Side-chain replacements in a minibinder against ribosomal large subunit pseudouridine synthase C

The site on this bacterial enzyme poses a mixed chemical problem: a binder must cover a nonpolar helical surface and also accommodate neighbouring loops rich in arginine, histidine and exposed backbone groups. All structures and outcomes described here come from computation, and none from experiment.

Target sequence: MKIAVLYEDAHLVVADKPSGSVVHPTRGARGALVIVRALAGQIHGAVYPVHRLDRQTSGALLLARSPEAAAALCTEIREGRFKKSYLALCRGVVRDSMRIDSPLSDGDESRPACTDVEPLEHFCDRYTLLRVRPLTGRSHQIRRHLKRVNHPLVVDATYGSGTLNRFFRETMGLDRLFLHAESLRVLHPVELRHVEVGSPLPPELEEVLGRLRTYDGPVV

Starting binder, 64 residues: MSDQEEIVEFFKIGHKLMNKEEVTEEEIERMKELYDKHIDKFPGIFASDGDSLEDFIEYQLDDQ

The predicted pose of the binder on its target:
């Protein structure tokens, strides 16, 4: 499978990661598309991941083209000069923007975590499309934070609910986590200008929103 | 060696692992040391779906 490239220059590349692919080789993902391997073949050069998206998350993924660029981008990320925005579909009606800042575990330690959440559209008086901006990058952060406030994402096999996921699979035709990295913005480590890159919502996610807008049956 | 140079070294070793280049036991220990030393500069690039840096390393070494 060929990976779409949303942005490329001499120092960095932004890939459009498909849902179900993994950024680097990992246990339990035998046979999955591996982004760093496939992308290196496409652009004829090494790529270095500097952040991750979960396996089932789709969208904009930033990679460096050298270890020096990777180190510089890690500094930008740590200093808060790397911004990510996601589209997510959750259970429940979220009426107002909120900040979720409860700490999240990382192995044996609790680590600071912060996620900004903005409601965009309500469906069936039961589900909400969110724009989500994590200010930190903890494992499964968006999914865990939303679960904690009782707004789990639809079709989340780990943090969601079997009843909710079955409804979306069987009635809405969705068999993946509704989480998409819609955009990122980073200060370019060499050119010292902002690079802003968008990834369109995948068709299967758009289709679910379309179905929800006209759906008048029972909900869960 | 500066912090930045150490982070560059981490990525060089990681790249060798991902591309099945020969990596010594000393390089593996160095990669772990650099990760732990600079933990706040790594935005979780190896922690997803339950994976750790150790899981990443073990998988790359075993993957044929």
């Amino acid at each position: 499978m060929k990976i779409a490239v949303l942005y490329e220059d001499a120092h960095l590349v932004v890939a459009d990661k498909p849902s179900g692919s993994v950024v680097h080789p990992t246990r339990g993902a035998r046979g999955a598309l591996v982004i760093v391997r496939a992308l290196a073949g496409q652009i004829h050069g090494a790529v270095y991941p500097v952040h991750r998206l979960d396996r089932q998350t789709s969208g904009a993924l930033l990679l460096a083209r050298s270890p020096e660029a990777a180190a510089a981008l890690c500094t930008e990320i740590r200093e808060g000069r790397f911004k990510k925005s996601y589209l997510a579909l959750c259970r429940g009606v979220v009426r107002d923007s909120m900040r979720i800042d409860s700490p999240l575990s990382d192995g044996d330690e609790s680590r600071p975590a912060c996620t900004d959440v903005e409601p965009l559209e309500h469906f069936c008086d039961r589900y909400t499309l969110l724009r989500v901006r994590p200010l930190t990058g903890r494992s499964h952060q968006i999914r865990r934070h939303l679960k904690r406030v009782n707004h789990p994402l639809v079709v989340d096999a780990t943090y969601g609910s079997g009843t909710l996921n079955r409804f979306f699979r069987e009635t809405m035709g969705l068999d993946r986590l509704f989480l998409h990295a819609e955009s990122l913005r980073v200060l370019h480590p060499v050119e010292l200008r902002h690079v802003e890159v968008g990834s369109p919502l995948p068709p299967e996610l758009e289709e679910v929103l379309g179905r929800l807008r006209t759906y008048d049956g029972p909900v869960v | 060696m500066s912090d930045q140079e150490e982070i560059v070294e981490f990525f060089k070793i990681g790249h060798k692992l991902m591309n099945k280049e020969e990596v010594t036991e000393e390089e593996i220990e160095r990669m772990k040391e650099l990760y732990d030393k600079h933990i706040d500069k790594f935005p979780g690039i190896f922690a997803s779906d339950g994976d750790s840096l150790e899981d990443f390393i073990e998988y790359q070494l075993d993957d044929q």

The binder's first helix lies against target Y48 and the helix bearing P67 to C74. A loop follows the target around V50 to R52, and the third helix covers target H24 to R27. Each candidate carries replacements in the binder and is compared with the template, the best design up to that point.

According to the prediction, P43E makes the binder better at holding the target. The loop proline only grazes the surface, whereas glutamate forms salt bridges with target R111 and R138. Pairing with two arginines apparently outweighs the like charge of nearby target D106. This candidate becomes the template.

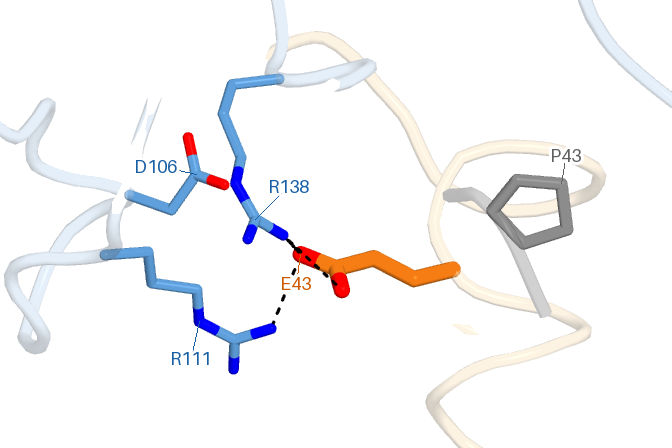
P43E, with the old binder overlaid on the new pose, the old side chain in gray, the new one in orange and target D106, R111 and R138 in blue. Each close-up shows one of several predicted models, with close polar atoms joined by dashes; some don't hold up in repeat predictions, and the text doesn't count them.

Computed ranking places F11W+M18R+D40N far below the template. In the first helix, tryptophan keeps most of the phenylalanine's contacts, trading target A71 for P49, while arginine at 18 loses the methionine's contact with target P25. In the loop, neutral asparagine gives up the salt bridge to target R78. Any of the three could be responsible.

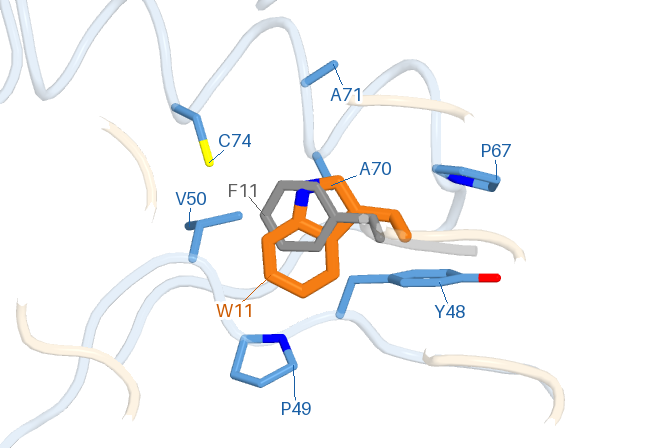
F11W beside target Y48, P49, P67, A70, A71 and C74.

The predicted affinity conferred by F11L+K41Y+I45S trails that of the template by a wide margin. Leucine reaches target Y48 and P67 but no longer A70, A71 or C74. Serine at loop position 45 loses contact with target P49 and the backbone hydrogen bond to H24. Tyrosine at 41 adds a hydrogen bond to target R78, which seems insufficient to offset the lost nonpolar packing.

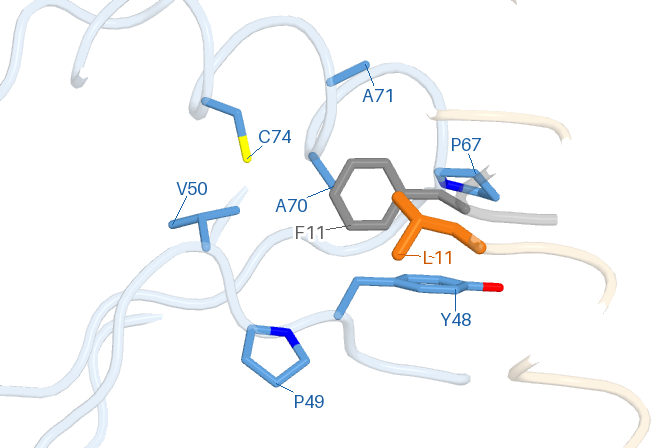
F11L beside target Y48, P67, A70, A71 and C74.

By the model's reckoning, F11S+I45L is a weaker binder than the template. Leucine preserves the isoleucine's contacts and adds target H51, but serine retains only target P67 from the patch that phenylalanine covers. The small polar residue at 11 is therefore the likelier cause, although it is not tested alone.

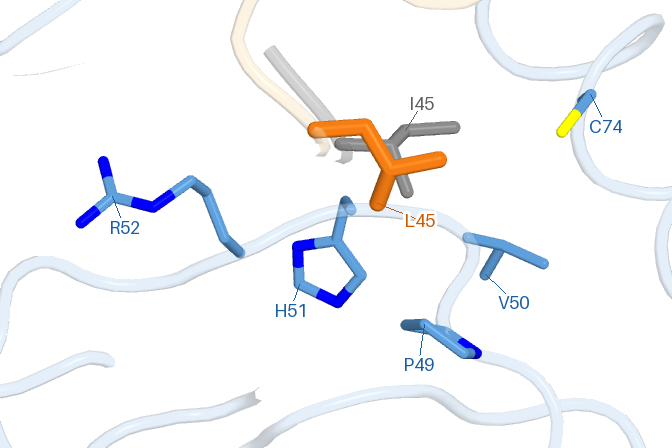
I45L beside target P49, V50, H51 and R52.

For D40Y+D51E+Q60R, the computed outcome is a binder likely looser than the template. Tyrosine at 40 exchanges the salt bridge with target R78 for a hydrogen bond and packing with R111. Glutamate at loop position 51 still bonds to target T26, and arginine in the third helix still bonds to the backbone of target P25. The lost charge pair may matter, as may the loss of the hydrogen bond between binder S48 and target R52.

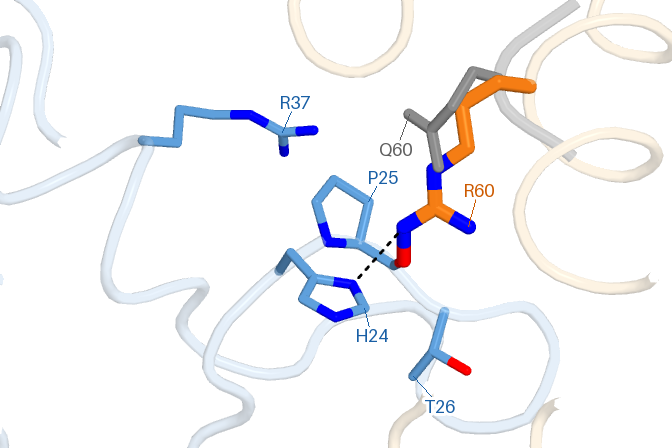
Q60R beside target H24, P25, T26 and R37.

G44N is predicted to leave the binder no better or worse at holding the target. The loop glycine hardly reaches target R52, and asparagine makes a hydrogen bond to the backbone of target G137. Such a bond may merely replace one to water. The replacement is not retained.

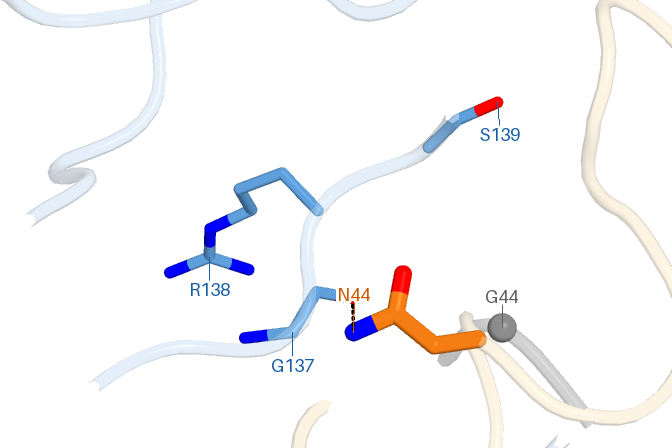
G44N beside target G137, R138 and S139.

In the calculations, E43K+F56Y+Q60R falls below the template. Lysine pairs with target D106 at the expense of both arginine salt bridges. In the third helix, tyrosine at 56 rests on target P25 instead of H24, and arginine at 60 loses the hydrogen bond to P25 and approaches target R37. Both new positive charges thus lie in arginine-rich surroundings, a plausible source of the decline.

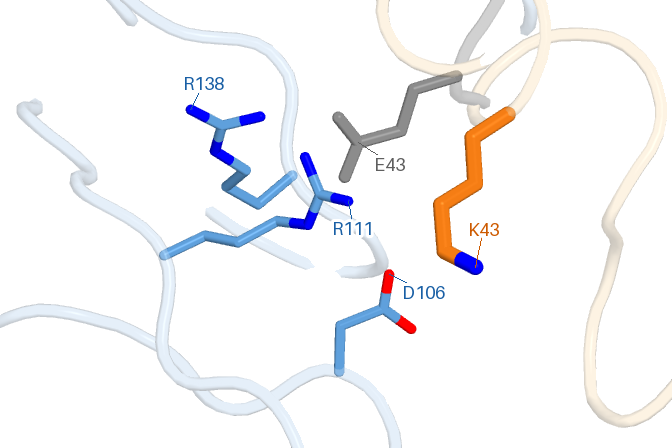
E43K beside target D106, R111 and R138.

The affinity expected from V8H+H15L+D40E falls far short of the template's. In the first helix, histidine at 8 keeps target P67 but loses E68, while leucine at 15 keeps both target A46 and Y48. Glutamate at 40 scarcely meets target R78, so preserving the charge does not preserve the salt bridge. These modest changes explain the size of the drop only in part.

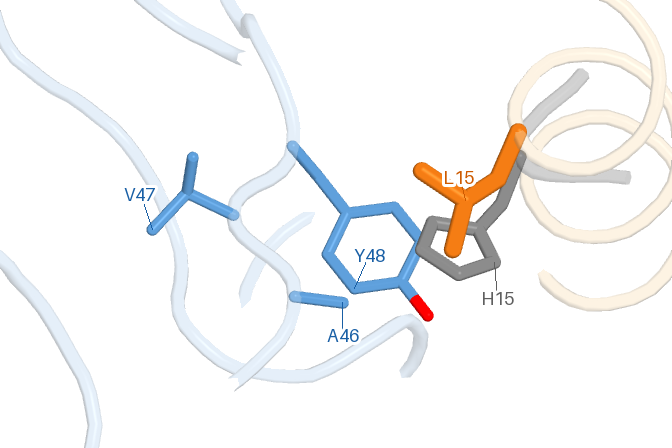
H15L beside target A46, V47 and Y48.

The model rates V8L+E43F+D49T a much weaker binder than the template. Leucine maintains the valine's packing on target P67 and E68. Phenylalanine at 43 cannot form the salt bridges and only skims target G137 and R138, and threonine at 49 loses the aspartate's hydrogen bonds to target S139 and H140. Removing two acidic groups from the loop probably accounts for much of the loss.

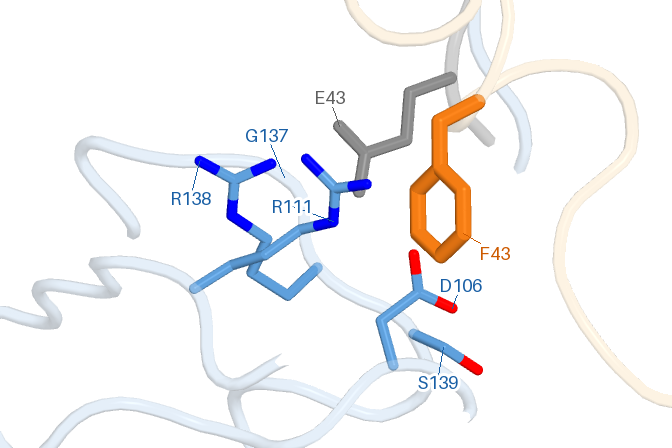
E43F beside target D106, R111, G137, R138 and S139.

F46E+D62Q yields a binder predicted to be looser than the template. Glutamate at loop position 46 gains a salt bridge to target R52 but abandons the ring's packing on P49, and binder I45 loses that proline too. Glutamine in the third helix forfeits the salt bridge to target R27, although binder E58 forms one instead. New charge pairs do not appear to compensate for uncovering the proline.

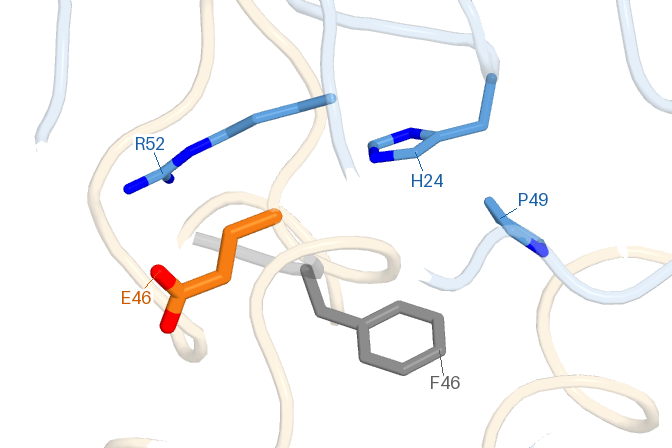
F46E beside target H24, P49 and R52.

According to the prediction, Q4M holds the target about as well as the template does. Near the start of the first helix, glutamine hydrogen-bonds to target T75 and the backbone of A71, whereas methionine simply packs against A71. The polar and nonpolar contacts seem interchangeable here, and the template is unchanged.

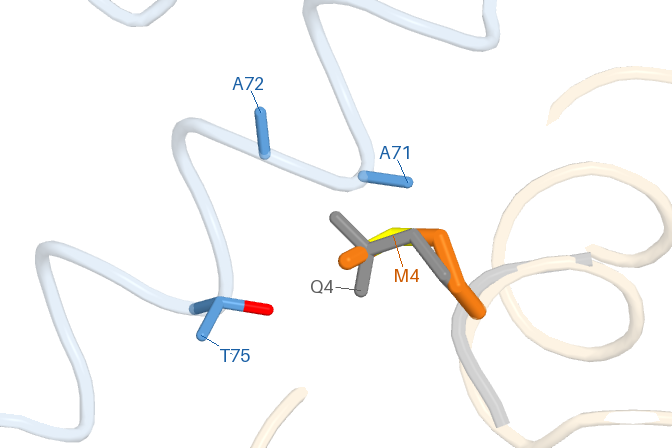
Q4M beside target A71, A72 and T75.

Computed ranking places Q4F+F11Y above the template. Phenylalanine at 4 exchanges the glutamine's hydrogen bonds for packing across target E68, A71 and A72, a broader footprint than that of methionine. Tyrosine at 11 keeps the ring against target Y48, P67, A70 and C74, loses A71, and adds a hydrogen bond to the backbone of P49. Either change could supply the gain, and both enter the template.

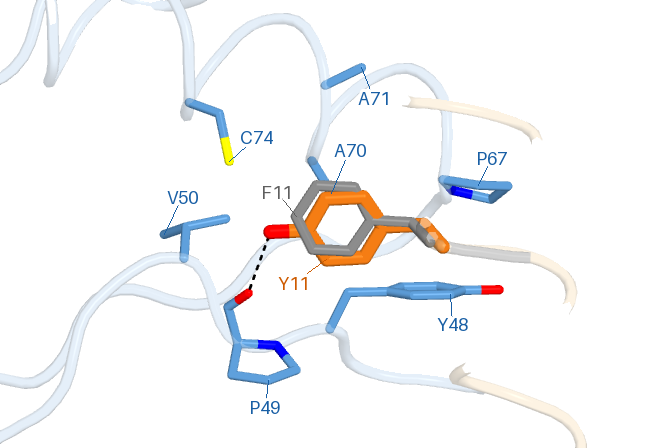
F11Y beside target Y48, P49, P67, A70, A71 and C74.

The predicted affinity conferred by S52G trails that of the template. Neither residue at this loop position makes a lasting target contact, so the effect is presumably indirect. Glycine may loosen or reshape the loop: binder F46 moves from target P49 to H24, and binder S48 loses its hydrogen bond to target R52.

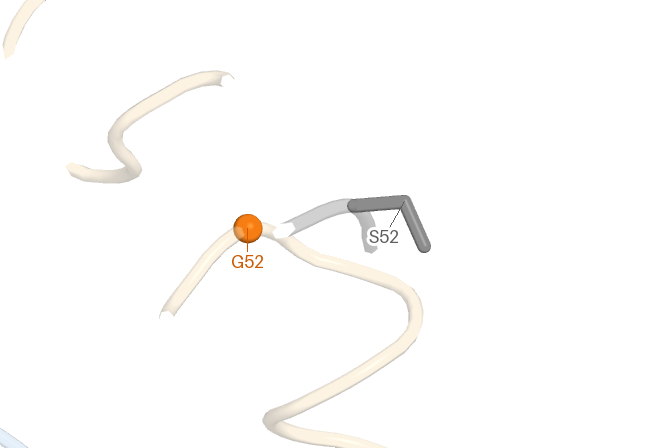
S52G, with the old binder overlaid on the new pose and no target residue near enough to be drawn.

By the model's reckoning, I45A+S52G is a far weaker binder than the template. Glycine again makes no steady contact. Alanine keeps target V50 but loses P49 and the backbone hydrogen bond to H24. The drop exceeds that of S52G alone, which suggests that position 45 needs the bulk of a larger nonpolar side chain.

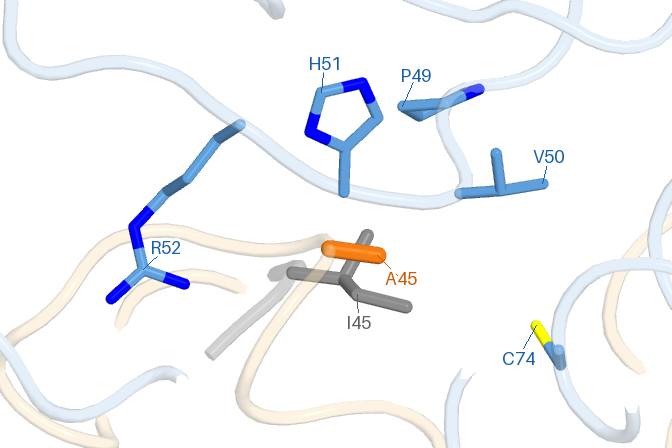
I45A beside target P49, V50, H51 and R52.

For E43Y+F46H, the computed outcome is a binder likely much looser than the template. Tyrosine bonds to target R52 and lies against G137 and R138, but loses both salt bridges. Histidine at 46 leaves target P49 and finds no stable partner. The whole pose shifts, consistent with the removal of a charged and a nonpolar support from the same loop.

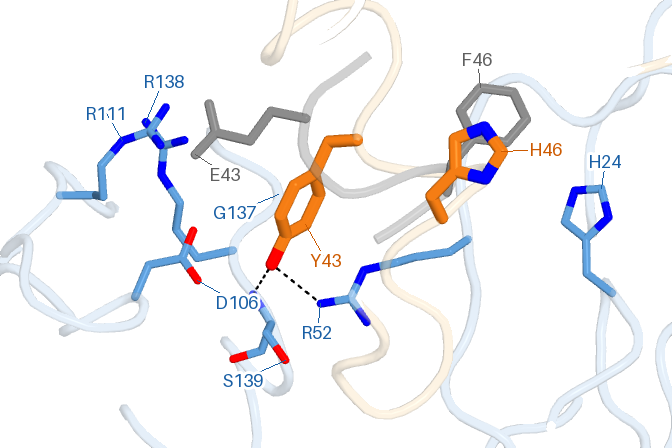
E43Y+F46H beside target H24, R52, R111, G137 and R138.

G14Y+S48E+D49E is predicted to make the binder better at holding the target. In the first helix, tyrosine packs on target Y48 and P49, where glycine has no steady contact. Glutamate at 48 turns the serine's hydrogen bond with target R52 into a salt bridge, packs along V22, V23, H24 and T26, and makes backbone hydrogen bonds with V23 and H24. Glutamate at 49 leaves target S139 for T26 and G28. The richer contacts at 14 and 48 plausibly explain the gain, though no replacement is isolated. All three are retained.

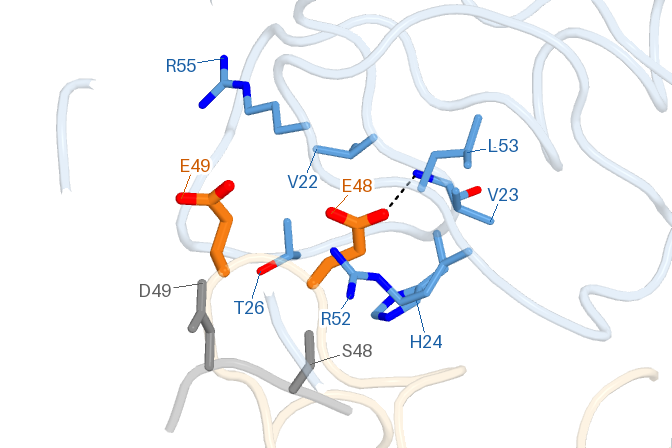
S48E+D49E, with the old binder overlaid on the new pose, beside target V22, V23, H24, T26 and R52.

The best design overall is therefore Q4F+F11Y+G14Y+P43E+S48E+D49E. It is predicted to bind far better than the starting design, with a confidently modelled interface.

Final sequence: MSDFEEIVEFYKIYHKLMNKEEVTEEEIERMKELYDKHIDKFEGIFAEEGDSLEDFIEYQLDDQ

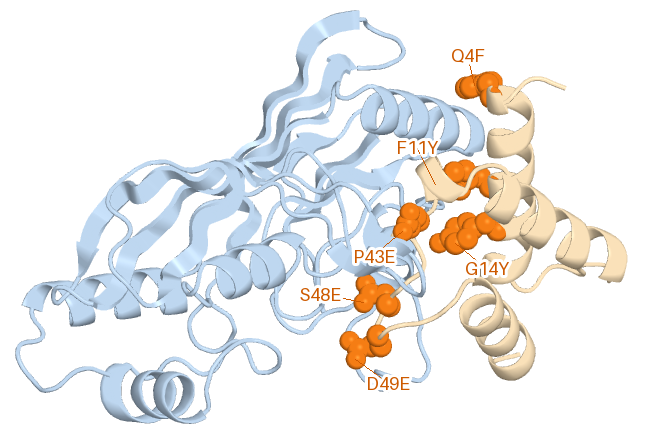
The final complex, with the target in pale blue, the binder in pale orange and side chains that differ from the start as orange spheres.

For this target, the predictions favor a first helix with aromatic residues at binder positions 4, 11 and 14, covering target Y48, P49 and the helix from P67 to C74. Tyrosine at 11 supplies both packing and a hydrogen bond. In the loop, they favor bulky nonpolar residues at binder 45 and 46 against target P49 and V50, flanked by acids: aspartate at 40 for target R78, glutamate at 43 for R111 and R138, and glutamate at 48 for R52 and the adjoining backbone. The third helix completes the modelled interface, with binder F56, Y59 and D62 along target H24 to R27.

The predictions disfavor glycine at binder 52 and a small side chain at 45. On the less direct evidence of combined replacements, they also argue against shrinking residue 11, making residue 46 polar, replacing the acids at 40 and 43, and adding positive charge near the target's arginines.